# Side-chain changes in a minibinder against a Fis family regulator

A helical methionine marked one end of the binding site on the target, a Fis family transcriptional regulator from Bacteriovoracales. The starting design, a 78-residue minibinder, laid two helices across this site.

Target sequence: MKVLLVENDLNFTTVLKMEFEFNNIELYTYSDPKNALTLDENIDHIILDQKLGEYNGIDFIPNFKKKWPLARLVVLTGHGSITSTVDAVKKGADDYLIKPISFPLLLATIKGNRADIQNVLENEEMSLERKEREHIEFVLGQCDGNISKAAKILGLHRQSLQRKLKKYTPK

Starting binder sequence: HSSPSGLTLEELEQLYNTYKEKLEDSEKKEEIILKNLEENDDDDFQEEQQEKLYEVRKWIISYERTLKLIEKPIRMAQ

The two are predicted to dock like this:
Amino acid sequence: MKVLLVENDLNFTTVLKMEFEFNNIELYTYSDPKNALTLDENIDHIILDQKLGEYNGIDFIPNFKKKWPLARLVVLTGHGSITSTVDAVKKGADDYLIKPISFPLLLATIKGNRADIQNVLENEEMSLERKEREHIEFVLGQCDGNISKAAKILGLHRQSLQRKLKKYTPK
Amino acid sequence: HSSPSGLTLEELEQLYNTYKEKLEDSEKKEEIILKNLEENDDDDFQEEQQEKLYEVRKWIISYERTLKLIEKPIRMAQ
Repeated sequence: MKVLLVENDLNFTTVLKMEFEFNNIELYTYSDPKNALTLDENIDHIILDQKLGEYNGIDFIPNFKKKWPLARLVVLTGHGSITSTVDAVKKGADDYLIKPISFPLLLATIKGNRADIQNVLENEEMSLERKEREHIEFVLGQCDGNISKAAKILGLHRQSLQRKLKKYTPK
Repeated sequence: HSSPSGLTLEELEQLYNTYKEKLEDSEKKEEIILKNLEENDDDDFQEEQQEKLYEVRKWIISYERTLKLIEKPIRMAQ
């Protein structure tokens, strides 16, 4: 499996290189989409950042799909918008992800495995719920278990806090 | 089981410190948002701040995972 990454953030590129190396997946990286289009390899998956310095990566989707018509192309962005998403899909993107993106989600998305995508999304939501739970438990402890007082501090209605507390039953 | 190629220990430590700073900055943003939620109970304001809190926590989790990834080759290079 050969993956092409077009990404201007060199630190993020380095982190992804580490992740793909640990998973024994061949990765080709470029910061400039014009240079990426010179690559002489058979590419199975394309990861294309929307912001590439002066370029909008979405504008290059037709060029990448022409060169590698069977490759799945996933757009990454720091900003999600309905307009950008529609433009990317019309130009041939297979998927669109908003940063931050976990490596398991990225990998499942470029492979197009919908069951794996759903499983990863559930695990990501559990991680966010754990962060929220830790904070709620801290505030409740400071309030000696007073739900009404804790809800005010947390910026939640009492019923919303009670609903979240029920949600912390292990799944 | 392969070691990360092409990075010296110094480069790994610099990368680690970069993401540590990103994590610390995001944790400071989280703290500010939580204080805002405590101080202002306007419903539209609270909904906006809760959305910002959700987003900053996604970044915190991402940075924590990245730091764990970088930490492994640093330990192996010791």

From that methionine, M18, the site extended past the target's P100 loop and K131 helix to G155. All structures were computed, and every effect on binding should be read as a prediction rather than a measurement. Each mutant was made from, and compared with, the template, meaning the best binder up to that point.

## 1. E64→Y

E64, on the binder's second helix, formed a salt bridge with target K131. Predicted binding was weaker with tyrosine. Y64 made no lasting target contact, and binder I61 and L37 lost their packing on target K131 and G155, respectively. Binder E30 paired with K131 instead, apparently without making up for these losses.

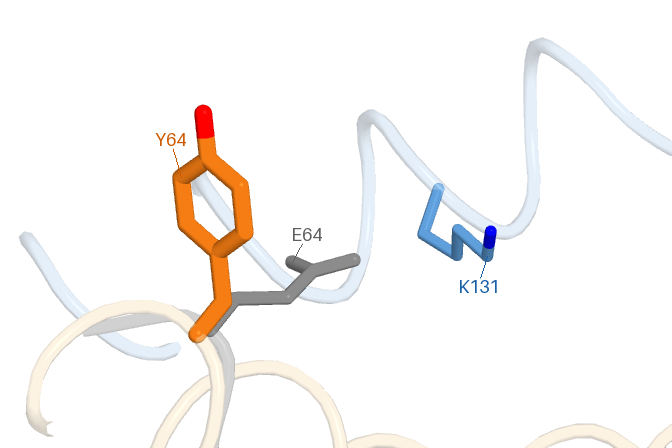
E64→Y near target K131, with the old side chain in gray, the new one in orange and target residues in blue. These views use one predicted model apiece and draw its polar contacts as dashes; only those that persist from model to model count as bonds in the text.

## 2. L15→Q

L15, on the binder's first helix, rested against target N11 and T14. Glutamine caused a large predicted loss, and the complex could no longer be modelled reliably. A polar amide was probably a poor substitute for leucine's nonpolar surface.

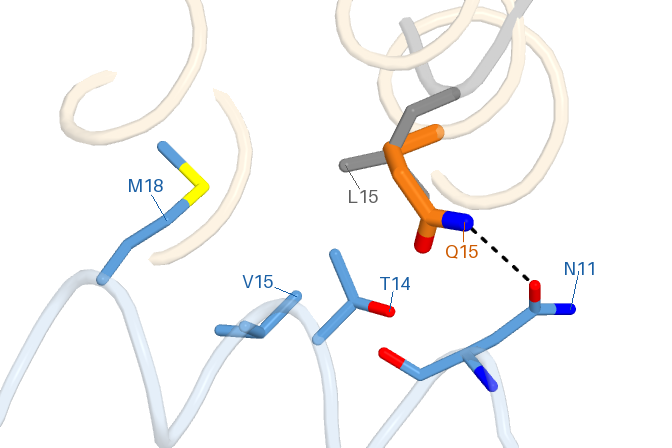
L15→Q beside target N11, T14, V15 and M18.

## 3. L7→Y, K58→R and I70→F

L7, in the binder's opening loop, touched target T14. On the second helix, K58 lay against target P100 and L128, and I70 against target M18. Together the changes were predicted to impair binding severely. No dependable binding arrangement emerged. Each change added bulk, so crowding was plausible, but this mutant could not separate their effects.

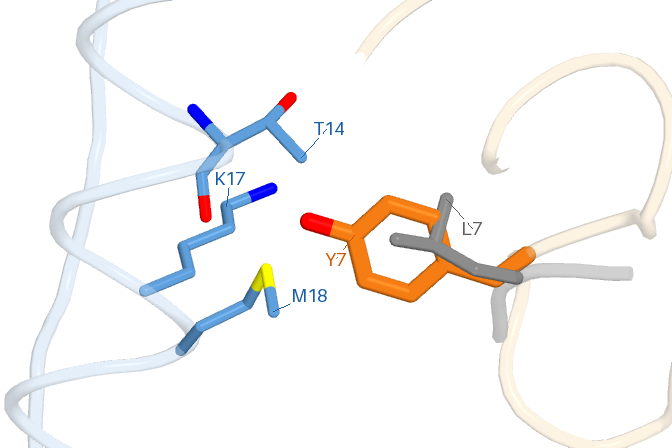
L7→Y with target T14, K17 and M18, the mutant overlaid on the template's pose.

## 4. I70→L

Binder I70 packed against target M18. The leucine mutant was predicted to bind more weakly. L70 still reached M18, but neighboring binder L69 no longer did. Because the two isomers are similarly hydrophobic, the difference probably lay in side-chain shape.

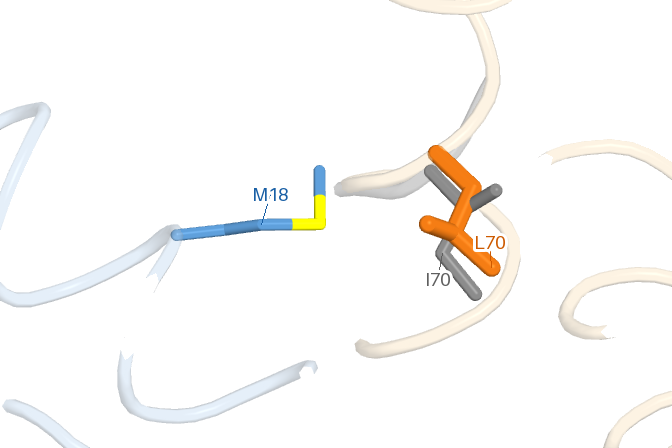
I70→L next to target M18.

## 5. I70→F

The same isoleucine beside target M18 was replaced by phenylalanine, this time alone. Predicted binding was much weaker. F70 touched target V15 as well as M18, while at the far end binder E38 left target I153 and binder D41 lost its salt bridge to target K152. The ring may have shifted the whole binder, again suggesting a shape-sensitive position. This change could also have accounted for much of the loss in mutant 3.

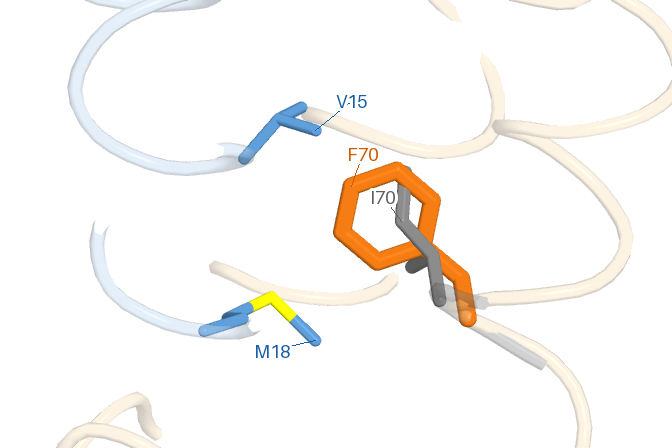
I70→F against target V15 and M18.

## 6. Y54→F

On the binder's second helix, Y54 hydrogen-bonded to target E125 and leaned on target L128. Removing its hydroxyl gave a predicted loss. F54 kept the L128 contact but could not form the hydrogen bond. The binder's D41, Q50 and I61 also lost interactions with target K152, L154 and S127, respectively, so the hydroxyl may have helped position the helix.

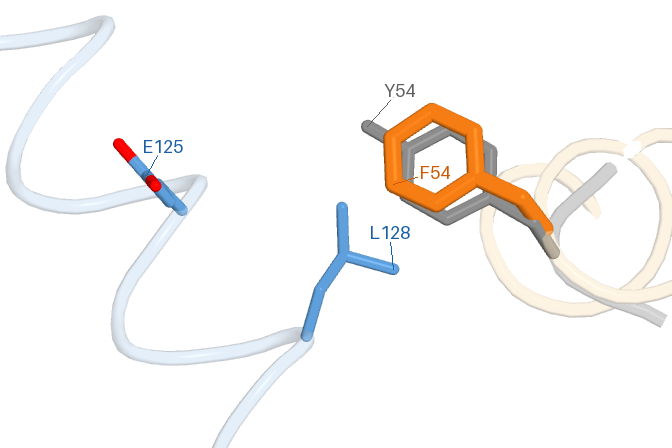
Y54→F with target E125 and L128.

## 7. S2→D, Y19→I and T66→I

Binder S2, in the opening loop, had no persistent target contact. Y19 on the first helix touched target N11 and V15, and T66 on the second also met V15. A large predicted loss followed, with no trustworthy model of the complex. Remodelling the surface facing V15 was a likely cause, although no single change could be held responsible.

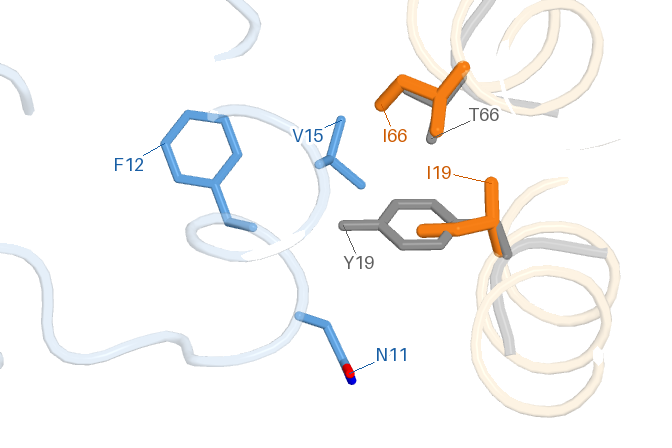
Y19→I and T66→I near target N11, F12 and V15, the mutant superimposed on the template's pose.

## 8. S3→K

S3, also in the binder's opening loop, did not steadily touch the target. With lysine, predicted binding was essentially unchanged, and the template was kept. K3 likewise stayed free of the target, which probably explained the tolerance. Binder I70 lost its contact with target M18 at no evident cost.

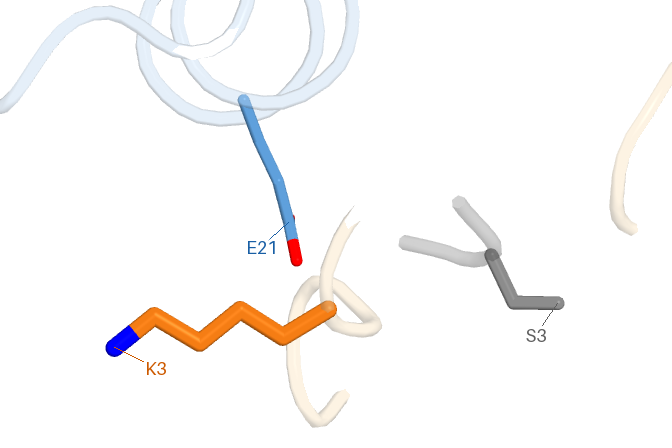
S3→K and target E21, with the template binder overlaid on the mutant's pose.

## 9. T66→V

Binder T66 sat against target V15. Valine, which replaces the hydroxyl with a methyl group, was predicted to impair binding greatly. The binder's placement became uncertain. The contacts did not explain this, since T66 had shown no hydrogen bond to the target.

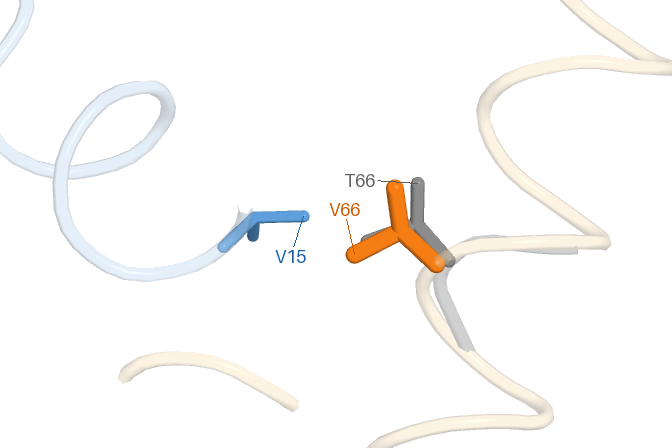
T66→V at target V15, the mutant placed on the template's pose.

## 10. E38→D, R65→D and L69→R

E38, on the binder's first helix, touched target I153. On the second, R65 formed a salt bridge with target E124 and a hydrogen bond with target S127, while L69 covered target M18 and E19. The combined mutant was predicted to bind far more weakly.

D38 only grazed target K152 and I153, D65 lost steady contact, and R69 formed a salt bridge with E19 but left M18. Binder Q46 and Q50 also released the target's G155 and L154. Charge repulsion between D65 and E124 may have contributed, though the changes were not tested separately.

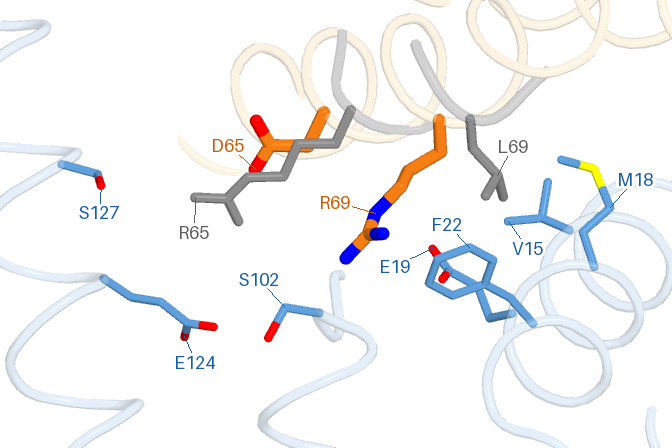
L69→R and R65→D among target V15, M18, E19, F22, S102, E124 and S127.

## 11. Y19→K

The ring of binder Y19 lay on target N11 and V15. Lysine made predicted binding much weaker, and no reliable bound arrangement was found. A flexible, charged chain probably could not replace a broad aromatic face against the nonpolar valine.

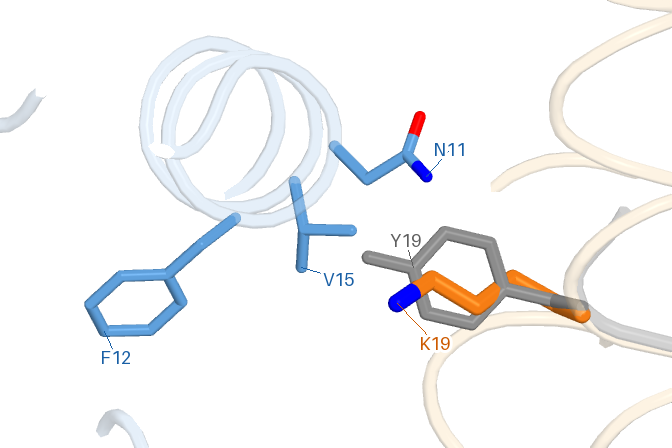
Y19→K beside target N11, F12 and V15.

## 12. L15→Q, K58→I and L69→H

Binder L15 contacted target N11 and T14, K58 contacted target P100 and L128, and L69 contacted target M18 and E19. Changing all three produced a large predicted loss and left the complex poorly defined. L15→Q had done the same alone, so little could be inferred about the other two changes.

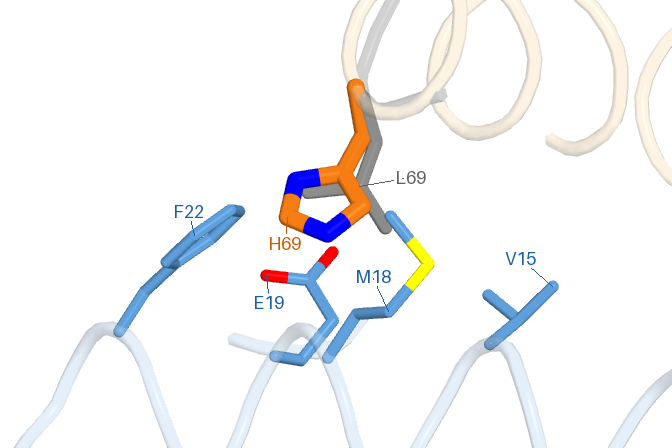
L69→H with target V15, M18, E19 and F22, the mutant superimposed on the template's pose.

## 13. I60→G

I60, on the binder's second helix, only brushed target K131. Glycine was predicted to impair binding. G60 made no sustained target contact, and the salt bridge from binder D41 to target K152 disappeared. Since glycine favors helices poorly, the cost may have come from loosening the binder itself.

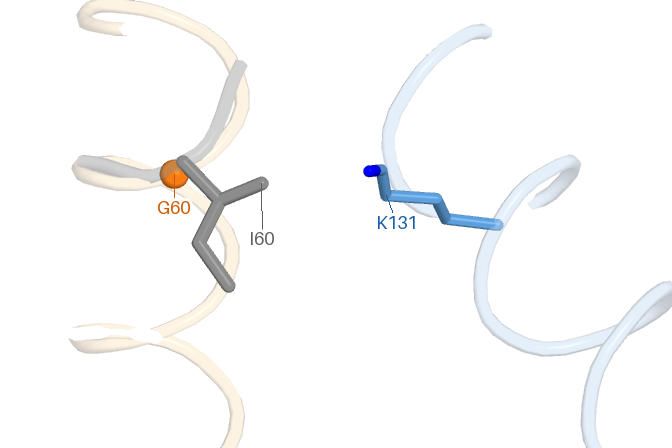
I60→G near target K131.

## 14. R57→W

R57, on the binder's second helix, lay along target K131 and H135. Predicted binding was stronger with tryptophan, and this mutant became the template.

W57 kept both contacts and extended to target L128 and E132. Binder Y54 left target E125 and L128 to hydrogen-bond with target E132 and K164, while binder E64 lost its salt bridge to K131. The broad indole probably covered this helix face better than arginine, and it also removed a positive charge from beside K131.

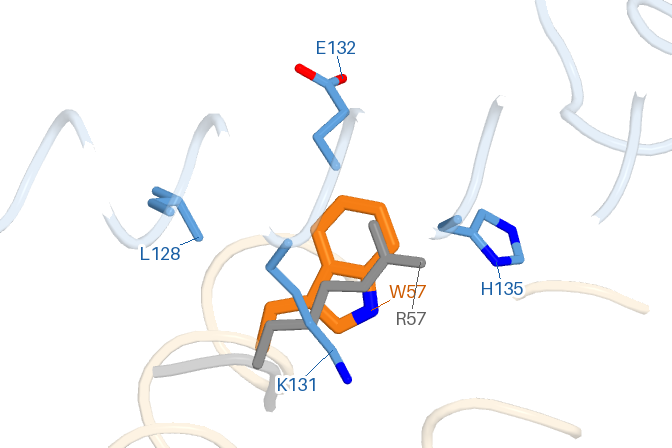
R57→W against target L128, K131, E132 and H135.

## 15. L15→E

In the W57 template, binder L15 still touched target N11 and T14. The glutamate mutant was predicted to bind more weakly. E15 retained both contacts, and binder Y19 and Q50 gained hydrogen bonds to the target backbone, but binder L7 left T14. As with glutamine, a polar group seemed less suitable here than leucine. The different templates prevented a direct comparison of the two replacements.

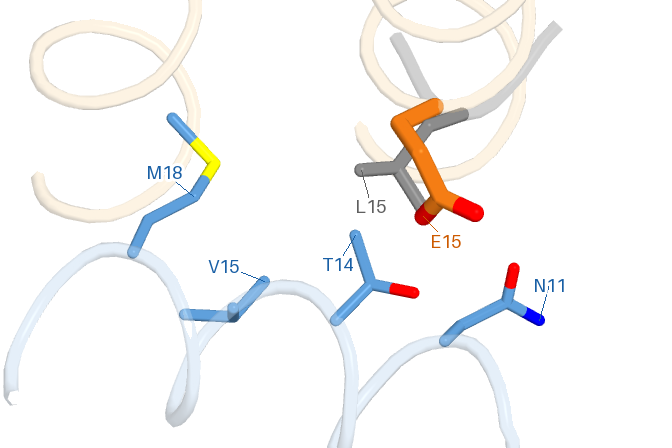
L15→E with target N11, T14, V15 and M18.

## 16. S5→A, V56→A and P73→A

The backbone of binder S5, in the opening loop, hydrogen-bonded to target E21. On the second helix, V56 had no steady target contact and P73 touched target M18. The three alanines gave a predicted gain and were carried forward.

A5 kept the backbone bond and added packing on target K17, A56 stayed clear of the target, and A73 lightly touched target M18 and F22. Binder K72 and M76 settled onto F22, while binder L15 left target T14. Removing the proline may have let the helix extend more regularly toward F22, but no mutant isolated this change.

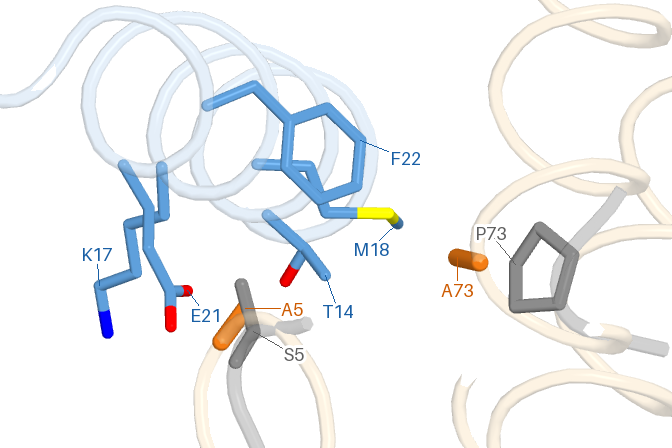
S5→A and P73→A near target T14, K17, M18, E21 and F22.

## The resulting design and the preferences of the site

The best design overall combined R57→W with S5→A, V56→A and P73→A. Its interface was modelled with confidence, and it was predicted to bind more tightly than the starting binder.

Final binder sequence: HSSPAGLTLEELEQLYNTYKEKLEDSEKKEEIILKNLEENDDDDFQEEQQEKLYEAWKWIISYERTLKLIEKAIRMAQ

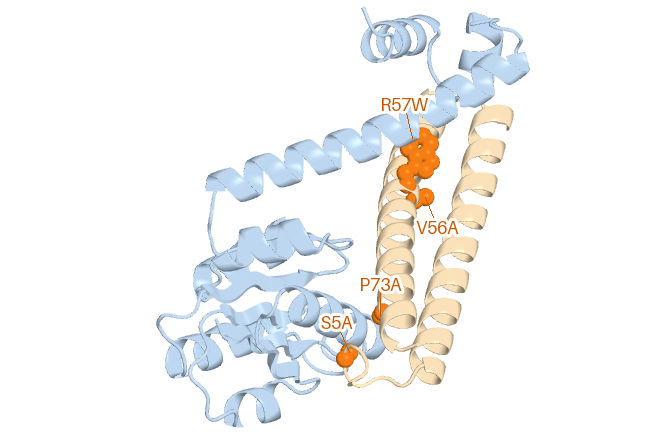
The final complex, with the target in pale blue, the binder in pale orange and side chains that differ from the start as orange spheres.

The predictions favored a large aromatic at binder position 57, spanning target L128, K131, E132 and H135, with a hydrogen-bonding tyrosine nearby at 54. Along the target helix running from N11 to M18, they favored leucine at binder position 15, tyrosine at 19, threonine at 66 and isoleucine at 70. Alanines at 5, 56 and 73 were favored as a set, accompanied by new packing on target F22. Binder K58 and W59 on the target's P100 loop, R65 at target S127 and L69 over target M18 persisted in the final interface, although none was tested alone.

The predictions disfavored polar replacements at binder position 15, lysine at 19, glycine at 60 and tyrosine at 64. Even the conservative changes Y54→F, T66→V and I70→L carried predicted losses, as did the added bulk of I70→F.